Designing a nanobody against an ArnR1-like winged helix-turn-helix protein

The target, an ArnR1-like winged helix-turn-helix domain-containing protein from the TACK group, or possibly one domain of it: MTLLKSHIRILKELVNKGEKGVTASKLVSKREYRVKVIKFLESEGLVKVSYSGGGMRVYATERAKKLLERIEKERPELLVNS

The starting binder, a nanobody of 118 residues: QVQLQESGGGLVQPGGSLRLSCIASGRTFSISFYGWFRQVPGKERTFVSGIQVSDGNTYYVNSVKGRFTISRDRAKNTVYLQMNSLKPEDTAVYYCAARIGSNLATYWGQGTQVTVSS

Predicted structure:
Amino acid sequence: MTLLKSHIRILKELVNKGEKGVTASKLVSKREYRVKVIKFLESEGLVKVSYSGGGMRVYATERAKKLLERIEKERPELLVNS
Amino acid sequence: QVQLQESGGGLVQPGGSLRLSCIASGRTFSISFYGWFRQVPGKERTFVSGIQVSDGNTYYVNSVKGRFTISRDRAKNTVYLQMNSLKPEDTAVYYCAARIGSNLATYWGQGTQVTVSS
Repeated sequence: MTLLKSHIRILKELVNKGEKGVTASKLVSKREYRVKVIKFLESEGLVKVSYSGGGMRVYATERAKKLLERIEKERPELLVNS
Repeated sequence: QVQLQESGGGLVQPGGSLRLSCIASGRTFSISFYGWFRQVPGKERTFVSGIQVSDGNTYYVNSVKGRFTISRDRAKNTVYLQMNSLKPEDTAVYYCAARIGSNLATYWGQGTQVTVSS
């Protein structure tokens, strides 16, 4: 599995928001890329998607939390924002 | 808010040594990771070395292992990068970075120039 910088940014934001989740439009502003990126992360088991209140909300899974913990331990420089 | 100030850069011959310092001020209790990055004109900043605050673990890019040593003086809120056996390829602007553990924010210093040339 190869993650882009944008994937790591999205997962960090989702883990920070916890059980509240984040609307997909706030995570990825361009609709074309939004569907592609969210579908990829979902297929990797890193996010869950739900529909309520007229919008798509995205949540980090436990797999995503464990992945970020591993990155922090092994490659913490990847969590440094530019 | 966190402010970072680098110092210690300069001109040195190949094989020489320099010690960079990064003094942190402000809400320093929130910092979870310190890193040194470097940048050559026209290229992205790249990771050099880092230190995790919680356990003191250190990290190095392969090209500097055995030559560079990161350390921290907790009392002075200062992070050091001891650079030995310097090579022309180490020439760059070196930046100190601090990552806040709770909100993912990153703070950067202004950079200090290191030039390794005969």

The site takes in the target's helical residues K5, K12 and N16, a largely helical stretch from L68 to L79, and the loop V80, N81 and S82 that ends the chain. Residues are numbered sequentially along each chain, without an antibody numbering scheme.

At the start, the binder's F33 in CDR1 lies against target P76, E77 and V80, while Y59 in CDR2 meets K73 and P76. In CDR3, R99 forms a salt bridge with target E72, L104 rests on K12, and T106 meets V80 and N81. The binder's framework also takes part: F37 and W108 touch target V80, F47 touches E77, and E44 pairs with K5.

All structures and outcomes here are computed by a structural model, so they are plausible predictions that no measurement has checked. Each step changes the best design so far, called the reference, and is compared with it.

Step 1. Is the S102Q variant, altered in CDR3, predicted to be the better binder here?

Result: Yes, it is predicted to be better and becomes the reference. The serine only grazes target N16, and the longer glutamine has no lasting contact with the target, so the contacts do not explain the gain.

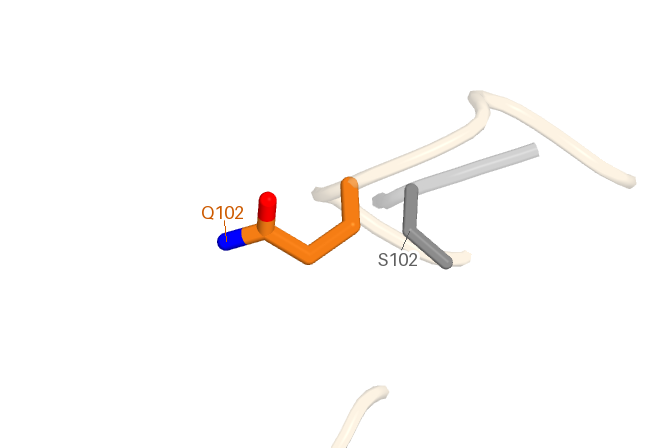
S102Q, with no target residue near enough to draw; close-ups show the old side chain in gray, the new one in orange and target residues in blue. The close-ups each come from a single predicted structure, whose polar contacts are dashed; the text follows the consensus of the predictions, so the two can differ.

Step 2. Does T106E, in CDR3, bring about stronger binding than that of the reference?

Result: No; predicted binding roughly matches the reference, which keeps T106. Both side chains touch target V80 and hydrogen-bond to the N81 backbone, but glutamate trades packing against N81 for a salt bridge with K12. Binder F37 and R45 gain contacts with N81, while W108 loses its hydrogen bond there. The gains and losses may cancel.

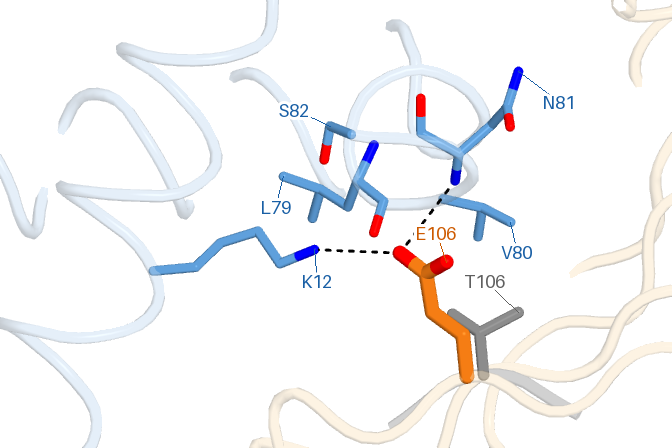
T106E beside target K12, V80 and N81.

Step 3. If the reference acquires Y59I in CDR2, which way would binding move?

Result: Sharply downward, the model predicts, so Y59 stays. The tyrosine lies against target E74 and P76 and hydrogen-bonds to the K73 backbone. With isoleucine, the binder cannot be placed reliably. A shorter side chain that branches near the backbone probably cannot cover the surface that the flat ring does.

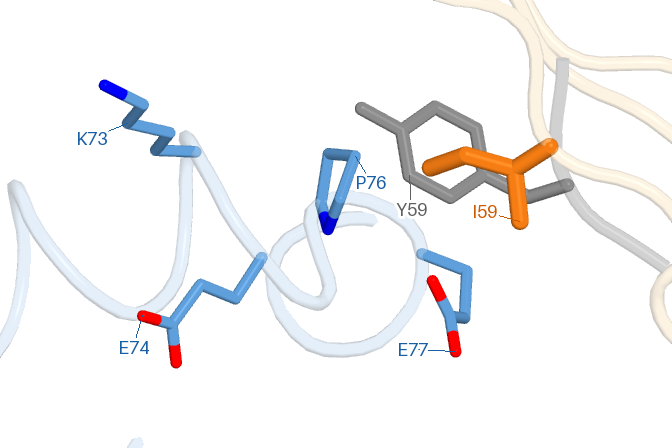
Y59I near target K73, E74 and P76.

Step 4. How do F33K in CDR1 and Y59P in CDR2 together affect affinity for the target?

Result: Predicted affinity decreases greatly, and neither change is kept. Both of the replaced rings rest on target P76, and the variant has no dependable pose. Lysine brings charge to a largely nonpolar contact and proline may distort the backbone, but their effects cannot be separated here.

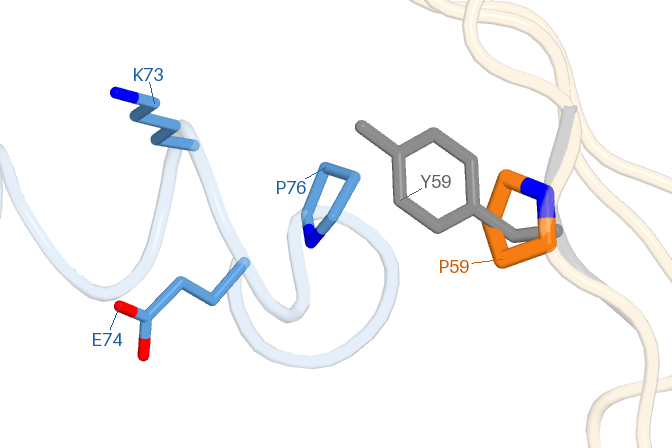
Y59P laid onto the reference's pose, with target K73, E74 and P76.

Step 5. Is the variant with I31T in CDR1 and Q52R in CDR2 predicted to be the better binder?

Result: No, it is predicted to be worse and is set aside. In the reference, I31 has no stable contact with the target, whereas Q52 hydrogen-bonds to the backbone of target E72. The variant's placement is uncertain. Bulky arginine might disturb that bond, or threonine might reshape CDR1.

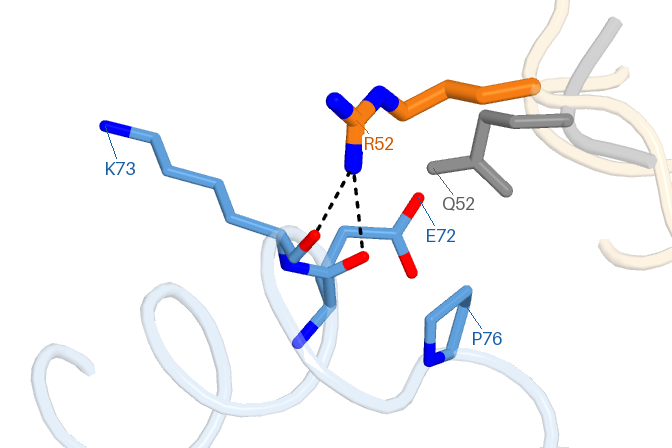
Q52R beside target E72, K73 and P76.

Step 6. Does A97L, at the base of CDR3, strengthen binding?

Result: No; modelled binding weakens greatly, and A97 remains. Alanine just brushes target V80, and the leucine variant finds no convincing pose. Since binder F33, F37, R99, T106 and W108 already surround V80, there is probably no room for a larger side chain.

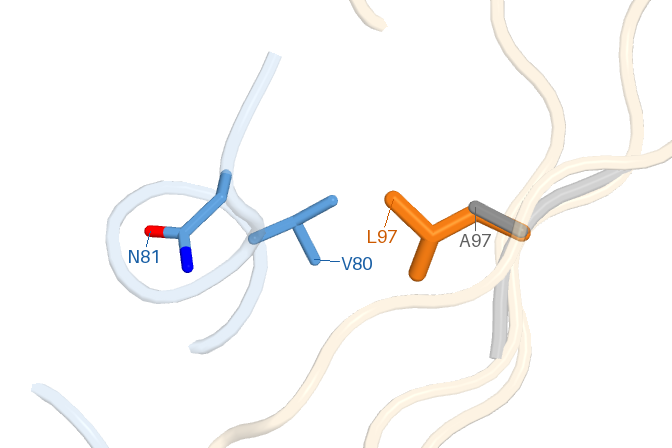
A97L superimposed on the reference's pose, with target V80 and N81.

Step 7. Suppose the reference acquires Q52K alone. In which direction would binding move?

Result: Downward, by prediction, so the reference is unchanged. Lysine keeps glutamine's hydrogen bond to the backbone of target E72 and adds packing against E72 and P76. These contacts do not account for the decline, a reminder that touching more of the target need not make a better design.

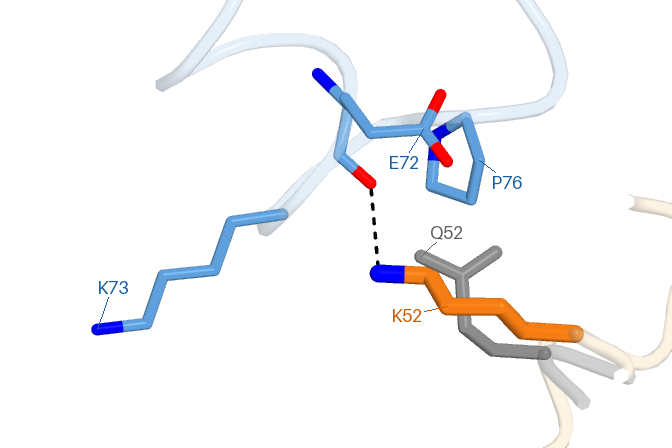
Q52K beside target E72, K73 and P76.

Step 8. What effect do Q52S in CDR2 and L104P in CDR3 have on affinity?

Result: Computed affinity falls steeply, and both changes are dropped. Q52 bonds to the backbone of target E72 and L104 leans on target K12, but the variant yields no trustworthy arrangement to compare. Serine may be too short to reach, and proline may bend CDR3 unfavorably; either or both could be responsible.

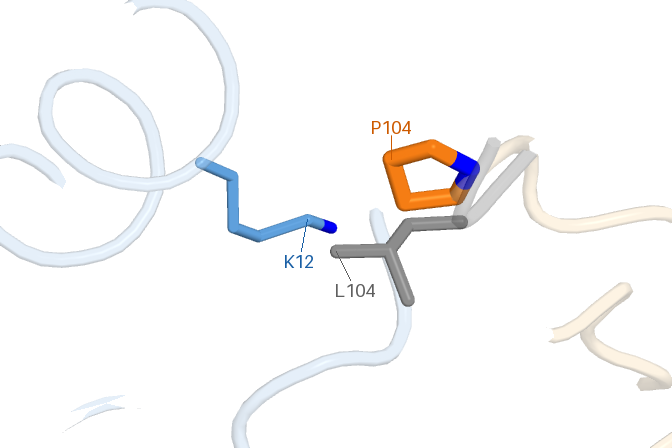
L104P laid onto the reference's pose, next to target K12.

Step 9. Is the F33Y variant predicted to bind better than the reference?

Result: No, it is predicted to be far worse, and F33 stays. Phenylalanine fits against target P76, E77 and V80, yet one added hydroxyl leaves the binder without a clear pose. The ring probably occupies a snug space where that group would clash or be buried without a hydrogen-bond partner.

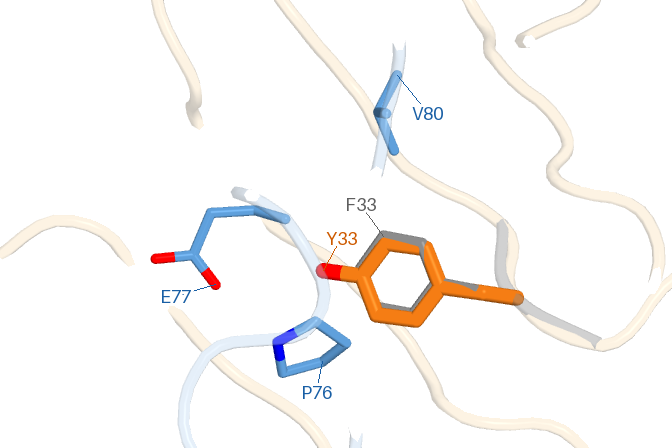
F33Y overlaid on the reference's pose, with target P76, E77 and V80.

Step 10. Does L104Y, in CDR3, bring about stronger binding?

Result: Yes, stronger binding is predicted, and L104Y joins S102Q in the reference. Leucine touches only target K12. Tyrosine keeps that contact and reaches L79, while its backbone hydrogen-bonds to N81. The broad ring seems suited to spanning the hydrocarbon stem of K12 and the nonpolar L79.

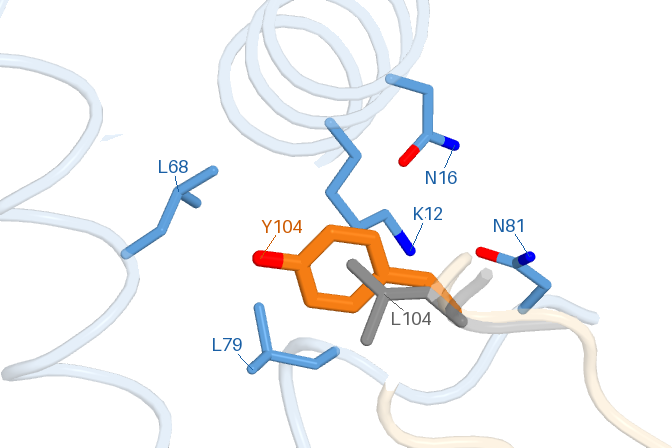
L104Y among target K12, N16, L68, L79 and N81.

Step 11. Were the reference to acquire Y59E, where would binding go?

Result: Far downward, in the model, so the change is discarded. Tyrosine's contacts with target K73 and P76 give way to a glancing touch on E74. Binder S32, Q52 and R99 gain contacts with E72 or P76, but Y104 and T106 lose their hydrogen bonds to N81. Besides lacking the ring, glutamate is probably repelled by the target's nearby E72, E74 and E77.

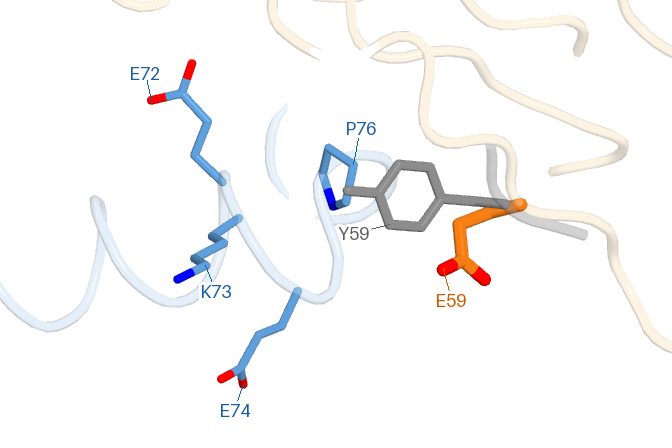
Y59E near target E72, K73, E74 and P76.

Step 12. How does Y59L affect the binder's affinity for the target?

Result: Predicted affinity decreases, and Y59 is retained. Leucine still rests on target P76, as binder Q52 now does too, but it cannot make tyrosine's hydrogen bond to K73. Binder Y104 also loses its backbone bond to N81. Keeping the P76 contact may explain why leucine costs less than isoleucine or glutamate.

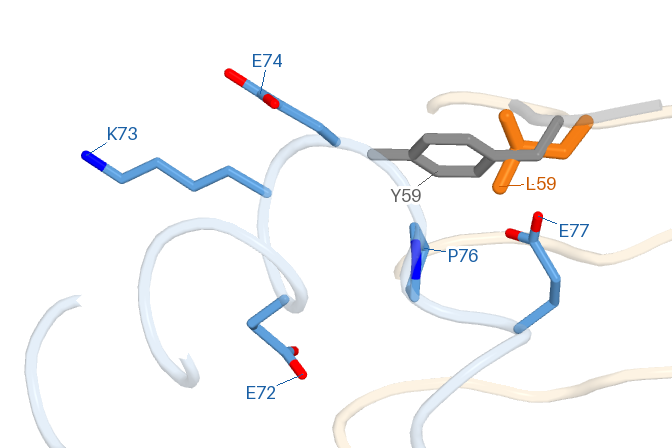
Y59L near target K73, E74, P76 and E77.

Step 13. Is the variant combining Q52K and T106E predicted to be the better binder?

Result: Yes, it is predicted to be better, and both changes enter the reference. K52 keeps the hydrogen bond to the backbone of target E72, adds one to that of K73 and lies against P76. E106 again gains a salt bridge with target K12 while holding V80 and the N81 backbone. Binder F37, R45 and W108 gain contacts with N81, although Y104 and W108 lose hydrogen bonds to it and Y59 loses its bond to K73.

Separately, Q52K is predicted to hurt and T106E to be neutral. The pair may cooperate, perhaps because their opposite charges preserve the binder's net charge. However, those single changes precede L104Y, so the tyrosine may also matter.

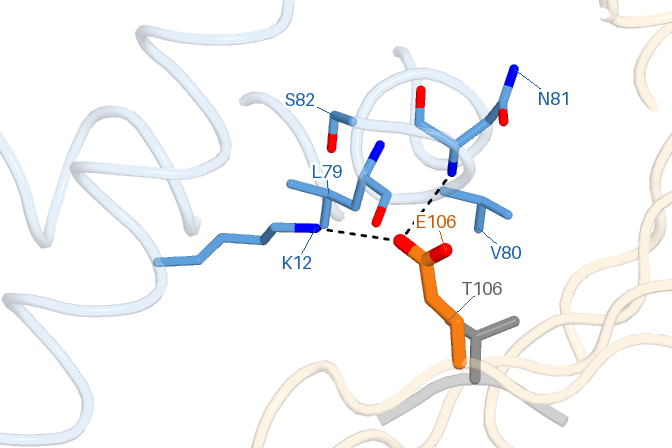
T106E with target K12, L79, V80 and N81.

Step 14. Does Y104L, a return to the starting residue, give stronger binding than the reference?

Result: No; binding is expected to weaken, and Y104 stays. The tyrosine now lies against target K12, L68 and L79, whereas leucine touches K12 and E13. Losing both target leucines supports the inference that the ring's value lies in reaching this nonpolar patch.

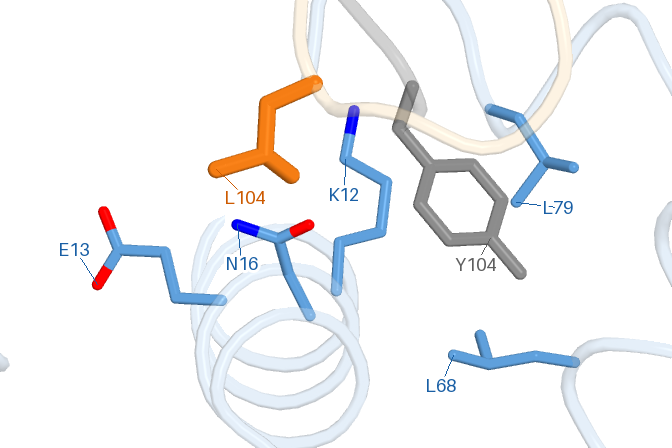
Y104L among target K12, E13, L68 and L79.

Step 15. If the reference takes on Y104H, which way would binding move?

Result: Downward, according to the prediction, so histidine is not adopted. It gives up the packing against target K12, L68 and L79 and only skims N16. An aromatic ring alone is apparently not enough, as this one is smaller and more polar.

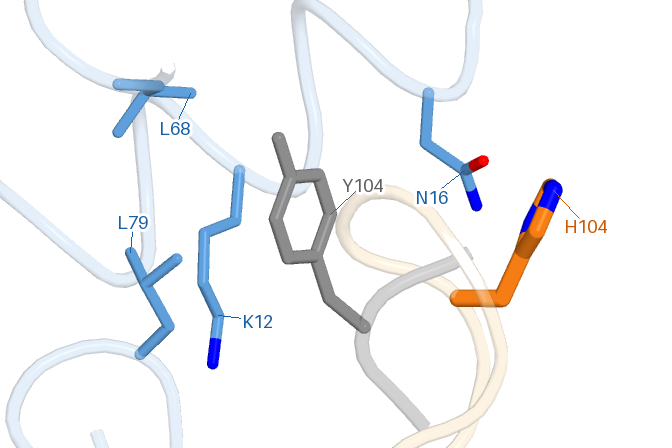
Y104H among target K12, N16, L68 and L79.

Step 16. What is the effect on affinity of F33N in CDR1 together with R99N in CDR3?

Result: Modelled affinity drops greatly, and the reference stands. F33 covers target P76, E77 and V80, while R99 pairs with E72 and lies along L79 and V80. The variant has no reliable placement. Short, neutral asparagines probably replace neither the nonpolar surface nor the charge, though each change's share of the loss is unknown.

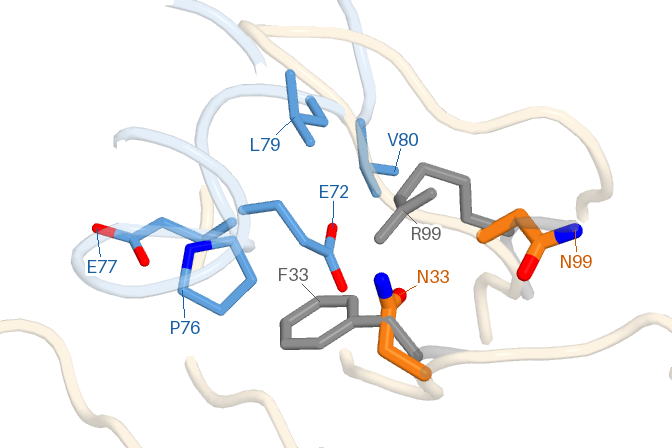
F33N and R99N laid onto the reference's pose, with target E72, P76, E77, L79 and V80.

Step 17. Is the K52E variant predicted to be the better binder here?

Result: No, it is predicted to be far worse, and K52 remains. Lysine bonds to the backbone of target E72 and K73 and touches P76, while the glutamate variant settles into no clear pose. A carboxylate cannot donate hydrogen bonds to backbone carbonyls, and this acidic stretch probably repels it.

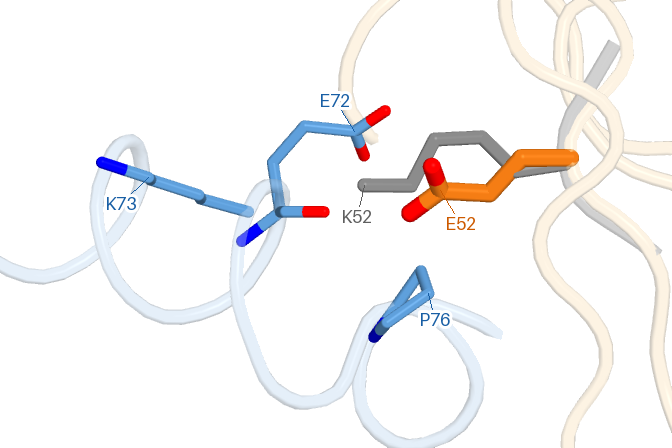
K52E superimposed on the reference's pose, with target E72, K73 and P76.

Step 18. Does E106T, a return to threonine, bring about stronger binding?

Result: No; predicted binding weakens greatly, so E106 is kept. Threonine still contacts target V80 and N81, but the salt bridge with K12 disappears. Binder F37 and R45 each lose a contact with N81, and K52 comes away from P76. The contrast with step 2 suggests that glutamate's value here depends on K52, Y104 or both.

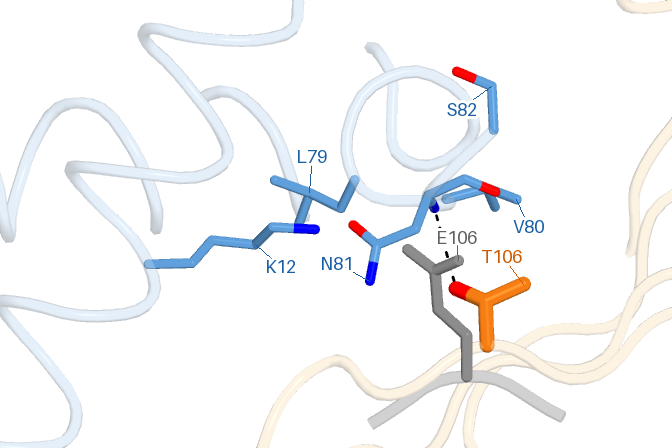
E106T beside target K12, V80 and N81.

The best design overall is that of step 13, carrying Q52K, S102Q, L104Y and T106E. It is predicted to bind far better than the starting nanobody, with moderate confidence in the modelled interface.

Its sequence: QVQLQESGGGLVQPGGSLRLSCIASGRTFSISFYGWFRQVPGKERTFVSGIKVSDGNTYYVNSVKGRFTISRDRAKNTVYLQMNSLKPEDTAVYYCAARIGQNYAEYWGQGTQVTVSS

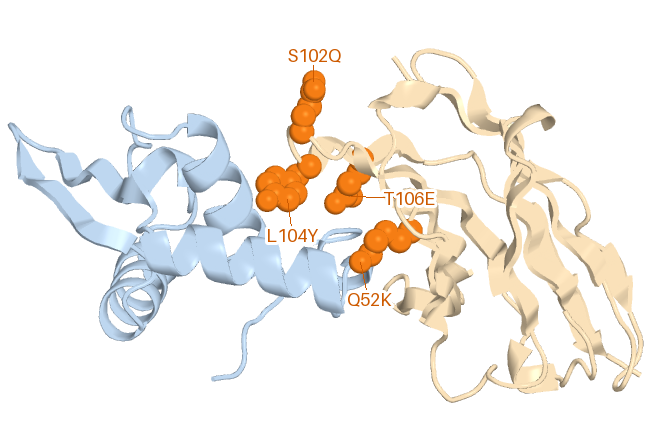
The whole final complex, with the target in pale blue, the binder in pale orange and the side chains that differ from the start as orange spheres.

The predictions favor a binder that fits closely around target P76, L79, V80 and N81, with complementary charges nearby. They prefer phenylalanine at binder position 33, tyrosine at 59 against P76, and tyrosine at 104 across K12, L68 and L79. Position 97 appears to need a small side chain beside V80. Lysine at 52, bonding to the backbone of target E72 and K73, is favored together with glutamate at 106, which pairs with K12. Glutamine at 102 is favored for no reason visible in the contacts. Binder R99 and the framework residues F37, E44, R45, F47 and W108 also carry the modelled interface, although none is tested alone.

The predictions argue against extra bulk at binder position 97, a hydroxyl on the ring at 33, smaller replacements for the tyrosines at 59 and 104, and negative charge at 52 or 59, which face an acidic stretch of the target. They also disfavor K52 without E106, so those two are best carried as a pair.